A tryptophan set among alanines and an isoleucine marks the binding site on this target, an antibiotic biosynthesis monooxygenase from Desulfobacteraceae, or possibly one domain of it. The site is mostly helical, with acidic residues around its nonpolar patch. The binder is an 83-residue minibinder. All structures and outcomes here come from computation, not from measurement.

Target sequence: MKISAVTVRVKKTFVNDFIEASKIHQADTVKEEGNLRFDFLQSLDDPTLFLFYEAYKSQADIEIHRKADSYRSWREAVDPWMSVPRVGVGYRAVAPDEGESFGYP

Starting binder: MSEELRRELGEDEYQPLYNLMRFFFRDYLTKNGVSKADLDAKVDEAMAAIGRGSSGEALRRVAALDPEERRKRLFDQAVKALQ

Folding the sequences together gives this model.
């Protein structure tokens, strides 16, 4: 199982469009067979700061996600709005344990 | 999208808007049953319809809108053109 947190910061004028486009992206991503979780979060303190909390069954499933036409279309649309490069950090599940119940209920 | 809208926005605003409109049309058309094989052509058709028949003055007014409002108006116009 592969877990990551991806931080995104967007230019202020594009925040609402970024939210709308990324809600579609989130809905598409959670339909992928290899996806366990894809949470899209906005900072309470800074409305331009967002977090994607992601879990996939395997590294191969992450590569499938990144090659999907929907992912590439989303990246092409939103990348010009990013004020800094994306930051991704990998994590290991400590709790809850990895297993059948880690994803959405 | 029209050449007149490109001139009004400038390339720095035009290209991101173009890419975003394509993304939303891909989603819209998929949810309305367009097959993967036909999707690119249908998206191209929708994009070509934006601004068709609009006056230069009308396009200038749209270009002056807040980016979110501008996108939503252009999207709605193109959806109507597909019907």
């Amino acid at each position: 199982m592969k877990i990551s947190a991806v931080t995104v910061r967007v230019k202020k004028t594009f925040v609402n469009d970024f939210i709308e486009a990324s809600k579609i992206h989130q809905a598409d991503t959670v339909k992928e067979e290899g996806n366990l979780r894809f949470d899209f979060l906005q900072s309470l303190d800074d409305p331009t700061l967002f977090l994607f909390y992601e879990a996939y069954k395997s590294q191969a499933d992450i590569e499938i996600h990144r090659k999907a036409d929907s992912y590439r279309s989303w990246r092409e649309a939103v990348d010009p709005w990013m004020s800094v490069p994306r930051v991704g950090v990998g994590y290991r599940a400590v709790a809850p344990d990895e297993g059948e119940s880690f994803g959405y209920p | 999208m029209s050449e007149e809208l490109r001139r009004e926005l400038g390339e720095d605003e035009y290209q991101p808007l173009y890419n975003l409109m394509r993304f939303f049309f891909r989603d819209y058309l998929t949810k309305n049953g367009v097959s993967k094989a036909d999707l690119d052509a249908k998206v191209d058709e929708a994009m070509a319809a934006i601004g068709r028949g609009s006056s230069g003055e009308a396009l200038r007014r749209v270009a002056a809108l807040d980016p979110e409002e501008r996108r939503k108006r252009l999207f709605d116009q193109a959806v109507k053109a597909l019907q």

Binder helix 2 supplies most of the initial contacts. Its F23 rests against target A21, I24, S73, W74 and A77, with L20 and F24 packing nearby. From helix 5, binder E68 and R71 make polar contacts. Each variant is built on the running best and compared with it.

## Variant 1: positions 4, 24 and 80

E4->D, F24->L and K80->E together are predicted to diminish binding. Of the three original residues, only F24 makes steady contact, lying against target E20, A21 and I24. The smaller leucine may cover that surface less well, but the variant has no reliable pose to confirm this. The starting design remains the running best.

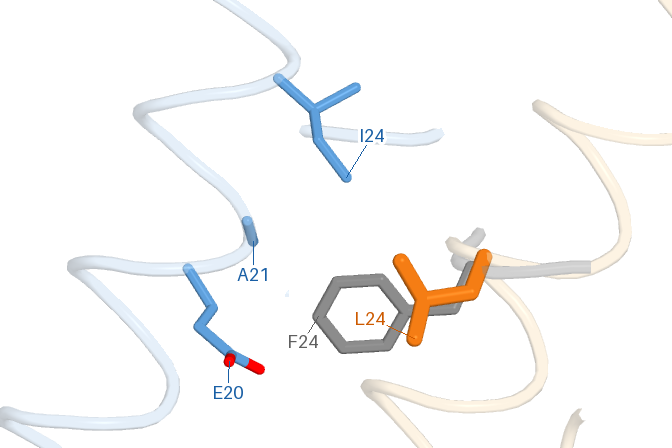
F24->L beside target E20, A21 and I24, with the old side chain gray, the new one orange and target residues blue. Only one of the repeated predictions is pictured each time, with dashes for its possible hydrogen bonds; the text goes by what most predictions agree on, which may be fewer bonds.

## Variant 2: positions 68 and 71

E68->S with R71->K is disfavored by the calculation. Binder E68 hydrogen-bonds to target N16, while R71 forms salt bridges with target D17 and E20. Serine is shorter than glutamate, and lysine keeps the charge but lacks arginine's broad hydrogen-bonding head. Either could matter; the pose becomes uncertain, and neither is kept.

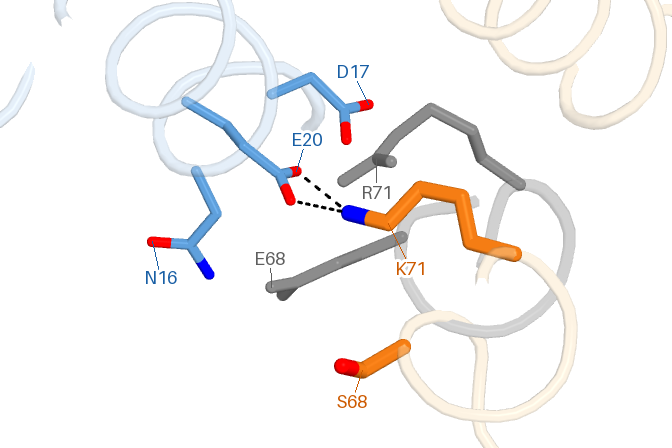
R71->K and E68->S near target N16, D17 and E20.

## Variant 3: positions 27, 68 and 71

D27->N, E68->Y and R71->E come out far behind in the prediction and are discarded. Asparagine removes a negative charge near target D28, but glutamate at 71 would face the two acids that arginine pairs with. Repulsion there is a plausible cause, although no dependable pose emerges.

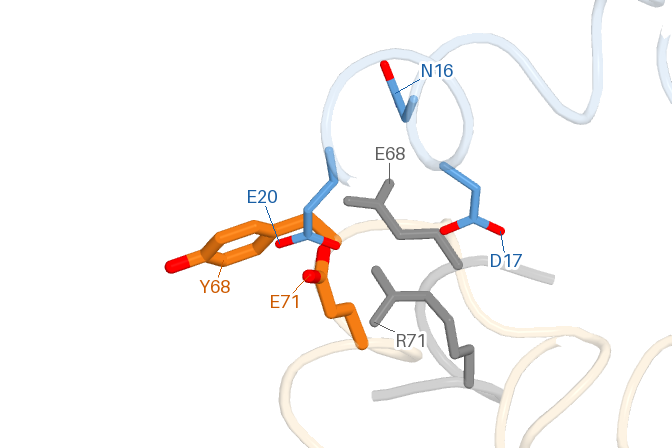
R71->E and E68->Y laid onto the earlier pose, with target N16, D17 and E20.

## Variant 4: positions 24 and 36

F24->Y with K36->L is predicted to boost binding, and the variant becomes the running best. Y24 keeps the packing on target I24. In helix 3, K36 only grazes target D69, and L36 has no steady contact. Binder R22 and R26, however, gain salt bridges to D69, which may outweigh the packing that binder L20 and R71 lose on target D17.

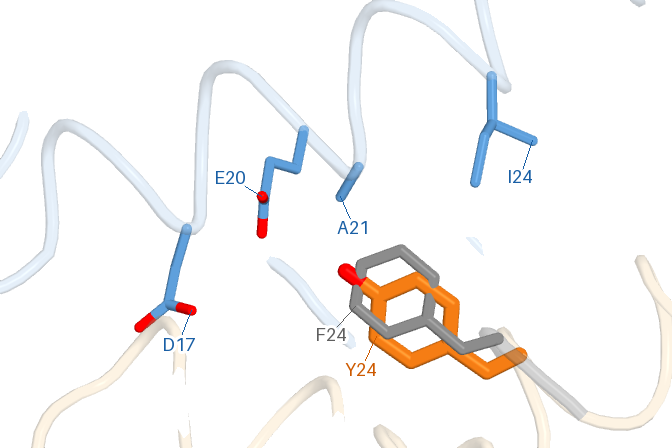
F24->Y among target D17, E20, A21 and I24.

## Variant 5: position 36

With L36->K alone, predicted affinity falls sharply and the binder has no reliable placement. Leucine therefore matters in this background and is retained. It makes no steady contact with the target, so the contacts do not explain the effect; an influence on the binder's own shape is possible.

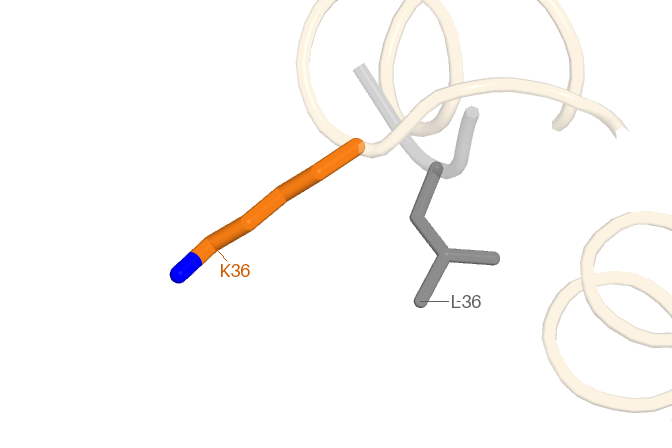
L36->K laid onto the earlier pose, with no target residue close enough to be drawn.

## Variant 6: position 70

R70->L is predicted to be beneficial and enters the running best. In helix 5, R70 forms a salt bridge with target D17, whereas leucine has no steady partner. Elsewhere, binder R22 gains a hydrogen bond to target S73, and R71 loses packing on target E20. These contacts do not clearly explain the gain, but the bridge from position 70 appears dispensable.

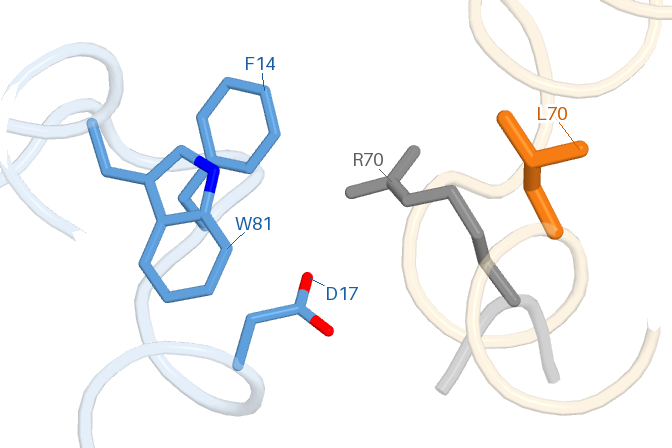
R70->L near target F14, D17 and W81.

## Variant 7: positions 20, 23 and 27

L20->M, F23->I and D27->H are strongly disfavored by the calculation and are dropped. The original residues pack along helix 2: L20 on target W81, F23 on the patch around target W74, and D27 on target I24. Branched isoleucine may fill that patch poorly compared with a flat ring, but with three substitutions and an uncertain pose, the cause stays open.

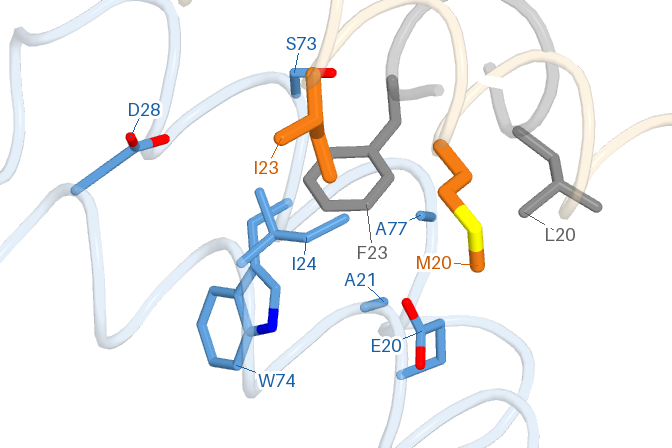
F23->I and L20->M facing target E20, A21, I24, S73, W74 and A77.

## Variant 8: positions 22, 27 and 68

R22->D, D27->M and E68->Y are predicted to diminish binding greatly, leaving the running best unchanged. Binder R22 pairs with target D69 and hydrogen-bonds to target S73. Aspartate would turn that attraction to D69 into repulsion, perhaps outweighing any relief from removing D27 and E68, which both lie near target acids. No trustworthy pose results.

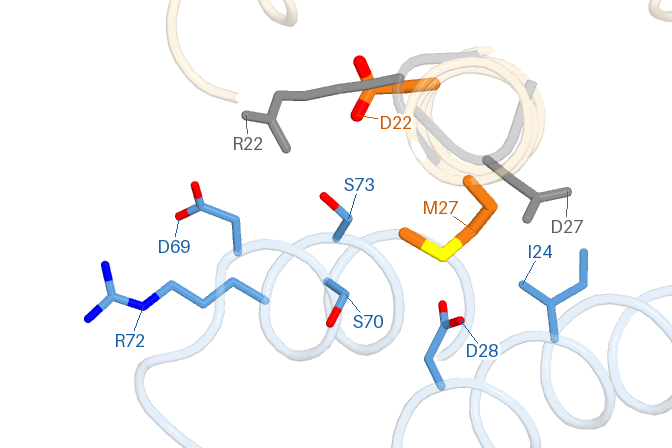
D27->M and R22->D near target I24, D28, D69, R72 and S73.

## Variant 9: positions 16 and 36

P16->G with L36->K comes out behind in the prediction and is not kept. The pose shifts: proline brushes target P80, whereas glycine lies lightly against target F14, D17 and W81. K36 now forms a salt bridge with target D69, and binder N19 trades packing on target E76 for a hydrogen bond to the backbone of target A77. Binder R22 loses its bonds to D69 and S73, a cost the gains apparently do not cover.

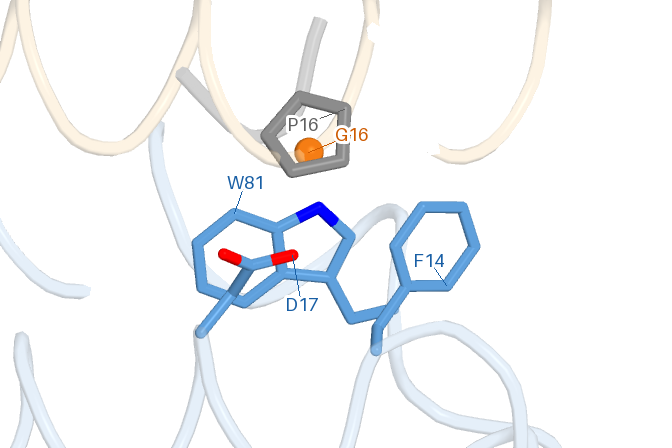
P16->G with target F14, D17 and W81, the old binder laid onto the new pose.

## Variant 10: positions 22, 27 and 71

With R22->I, D27->S and R71->D, predicted affinity falls steeply, and the variant is set aside. It removes the arginines that pair with target D69, D17 and E20, and puts an acid where the latter two lie. Poorer charge matching is a likely explanation, though the pose is unresolved.

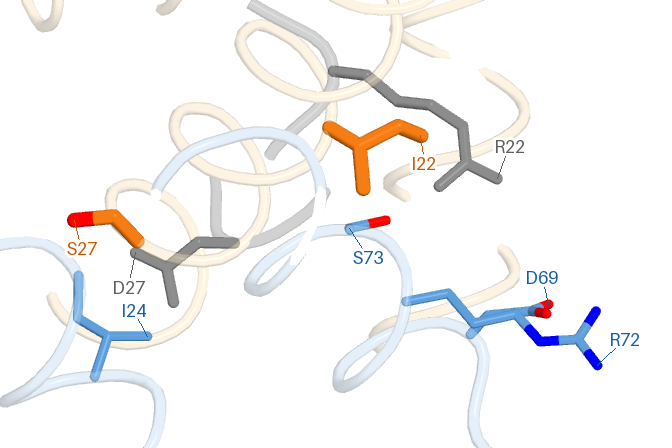
R22->I and D27->S beside target I24, D69, R72 and S73.

## Variant 11: positions 16, 23 and 71

P16->R, F23->L and R71->Y are predicted to be highly deleterious and are not carried forward. Binder P16 has little contact to lose, but the other substitutions remove the ring facing target W74 and the charge facing target D17 and E20. Without a reliable pose, their effects cannot be separated.

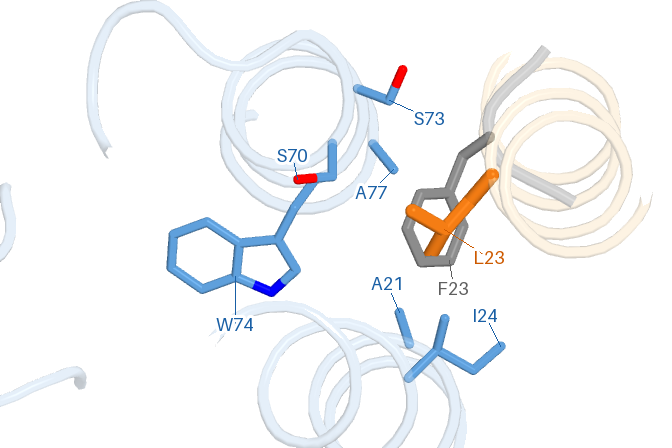
F23->L facing target A21, I24, S70, S73, W74 and A77.

## Variant 12: positions 16, 24 and 36

P16->G, Y24->K and L36->K come out ahead in the prediction, giving a new running best. The pose shifts much as in variant 9, with K36 pairing with target D69 and N19 bonding to the target A77 backbone. Binder N19 also gains packing on target W81, and L20 on target D17.

Only Y24->K separates this variant from variant 9, so it earns the credit in this background. Tyrosine packs on target A21 and I24, whereas lysine forms a salt bridge with target E20. A long, positively charged side chain seems well suited to this border between nonpolar and acidic surface.

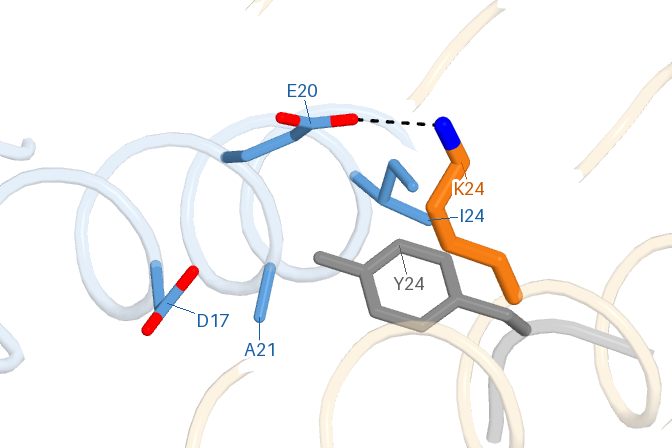
Y24->K among target D17, E20, A21 and I24.

## Variant 13: positions 13, 70 and 71

E13->R, L70->R and R71->N are favored by the calculation, and all three join the running best. Position 13 only skims target T13 before and after, and position 70 has no steady contact. N71 exchanges the salt bridges to target D17 and E20 for a hydrogen bond to E20. The contacts do not explain the gain, although the binder's more positive net charge may suit this acidic site.

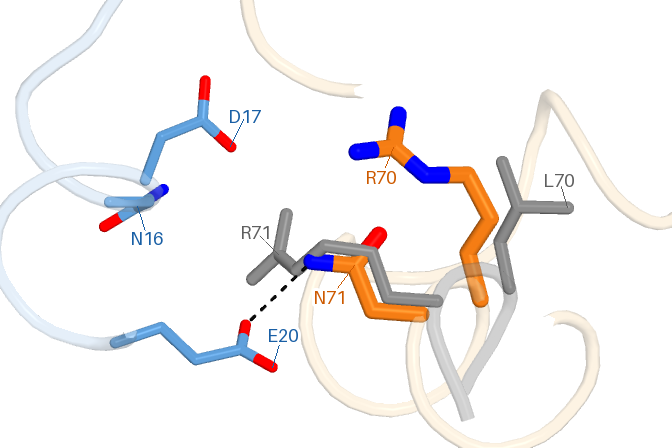
R71->N and L70->R near target N16, D17 and E20.

## Variant 14: positions 20, 23 and 27

L20->R, F23->Y and D27->P are predicted to diminish binding severely and are discarded. Binder L20 now nestles among target D17, E20, A21 and W81, where arginine may be too bulky. Tyrosine adds a hydroxyl to the central ring, and proline could distort helix 2. No convincing pose distinguishes these possibilities.

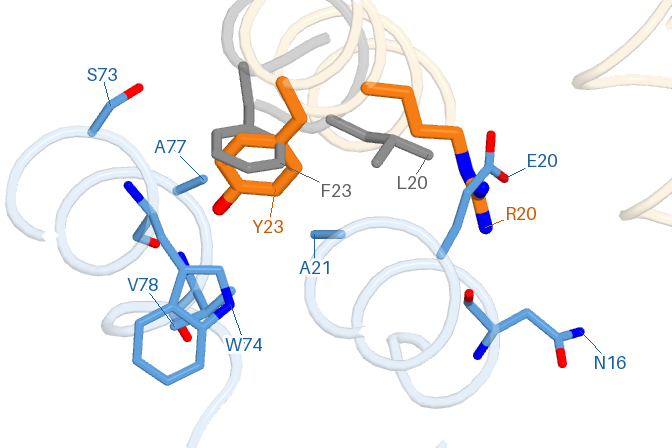
F23->Y and L20->R laid onto the earlier pose, with target E20, A21, S73, W74 and A77.

## Variant 15: positions 16, 26 and 30

G16->R, R26->Y and T30->R come out well behind in the prediction, so the running best stands. Each adds contact: R16 packs on target T13 and F14, Y26 packs on target S73, and R30 forms a salt bridge with target D28. Yet binder N19 loses its hold on target A77 and W81. The larger side chains may prop helix 2 away from those residues.

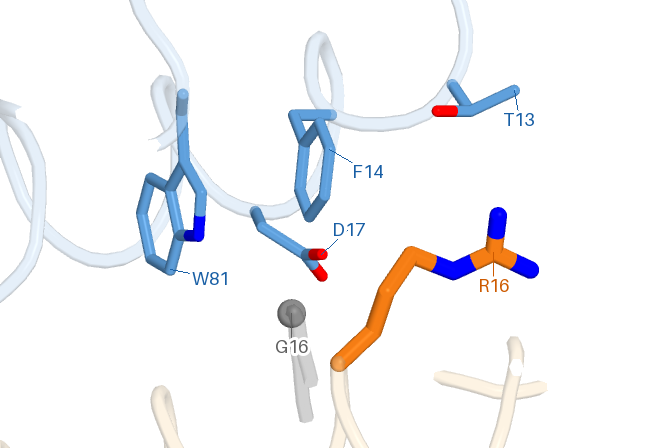
G16->R beside target T13, F14, D17 and W81.

## Variant 16: positions 13, 23 and 26

R13->F, F23->L and R26->L are heavily disfavored by the calculation and are not adopted. L23 still touches target A21, I24 and S73 but no longer reaches W74 or A77, and binder L20 loses target W81. Positions 13 and 26 have little contact either way. Thinner packing on both tryptophans is a plausible cause, despite a new salt bridge from binder R22 to target E76.

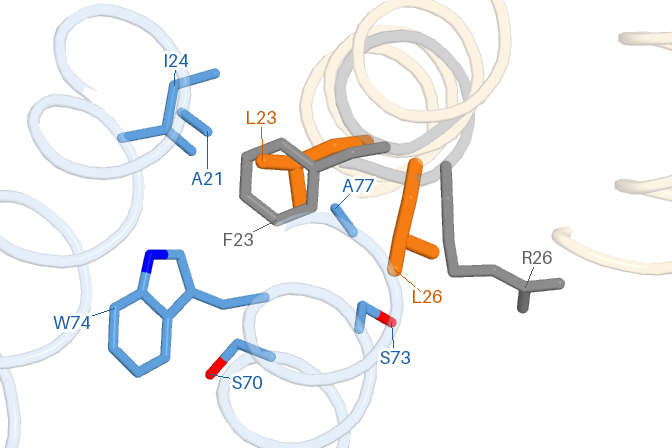
F23->L and R26->L near target A21, I24, S73, W74 and A77.

## Variant 17: positions 13 and 23

R13->N with F23->Y is predicted to be neutral, and the running best is retained. Position 13 still only grazes target T13, while tyrosine keeps all of phenylalanine's packing partners, including target W74 and A77. This suggests that the hydroxyl is tolerated, and that the loss in variant 14 owes more to L20->R or D27->P.

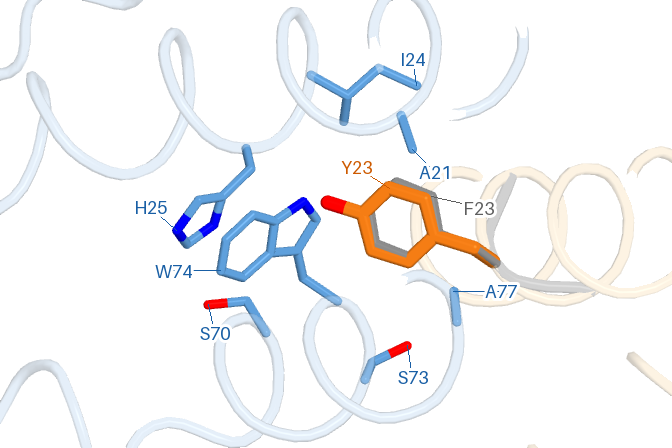
F23->Y among target A21, I24, H25, S73, W74 and A77.

## What the target favors

The best design overall is variant 13, which comes out far ahead of the start in the prediction and has a confidently modelled interface. Its net substitutions are E13->R, P16->G, F24->K and R71->N.

Final binder: MSEELRRELGEDRYQGLYNLMRFKFRDYLTKNGVSKADLDAKVDEAMAAIGRGSSGEALRRVAALDPEERNKRLFDQAVKALQ

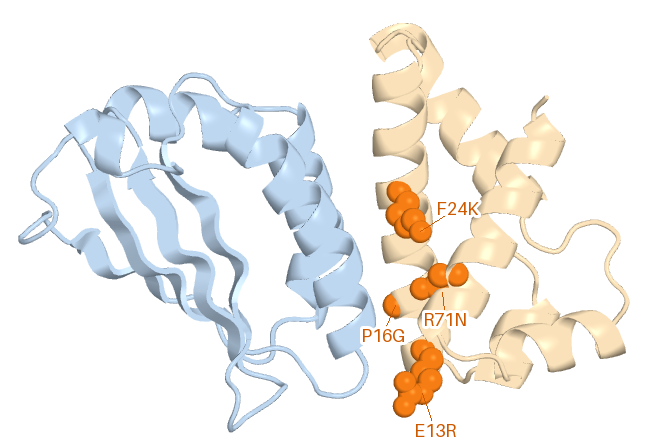
The whole final complex, with the target pale blue, the binder pale orange and side chains that differ from the start as orange spheres.

The predictions favor a compact nonpolar center on binder helix 2. An aromatic ring at 23, phenylalanine or tyrosine, covers target A21, I24, S73, W74 and A77. Binder L20 packs on target W81, and N19 bonds to the target A77 backbone. Glycine at 16 appears to leave room for this arrangement.

Around that center, the calculation favors partners for the target's acids: binder K24 for E20, K31 for D28, K36 for D69, and N71 as a hydrogen-bond partner for E20. These preferences depend on context, since K36 fares well only in the variants that also carry G16 and K24.

The changes to avoid are aliphatic residues at 23, arginine at 16 or 20, and acids at 22 or 71, though each appears only alongside other substitutions. The same caveat applies to binder D27: it lies near the like charge of target D28, yet every variant that replaces it comes out far behind in the prediction. Added contacts at the rim appear to be worth little when they cost the packing on the target's tryptophans.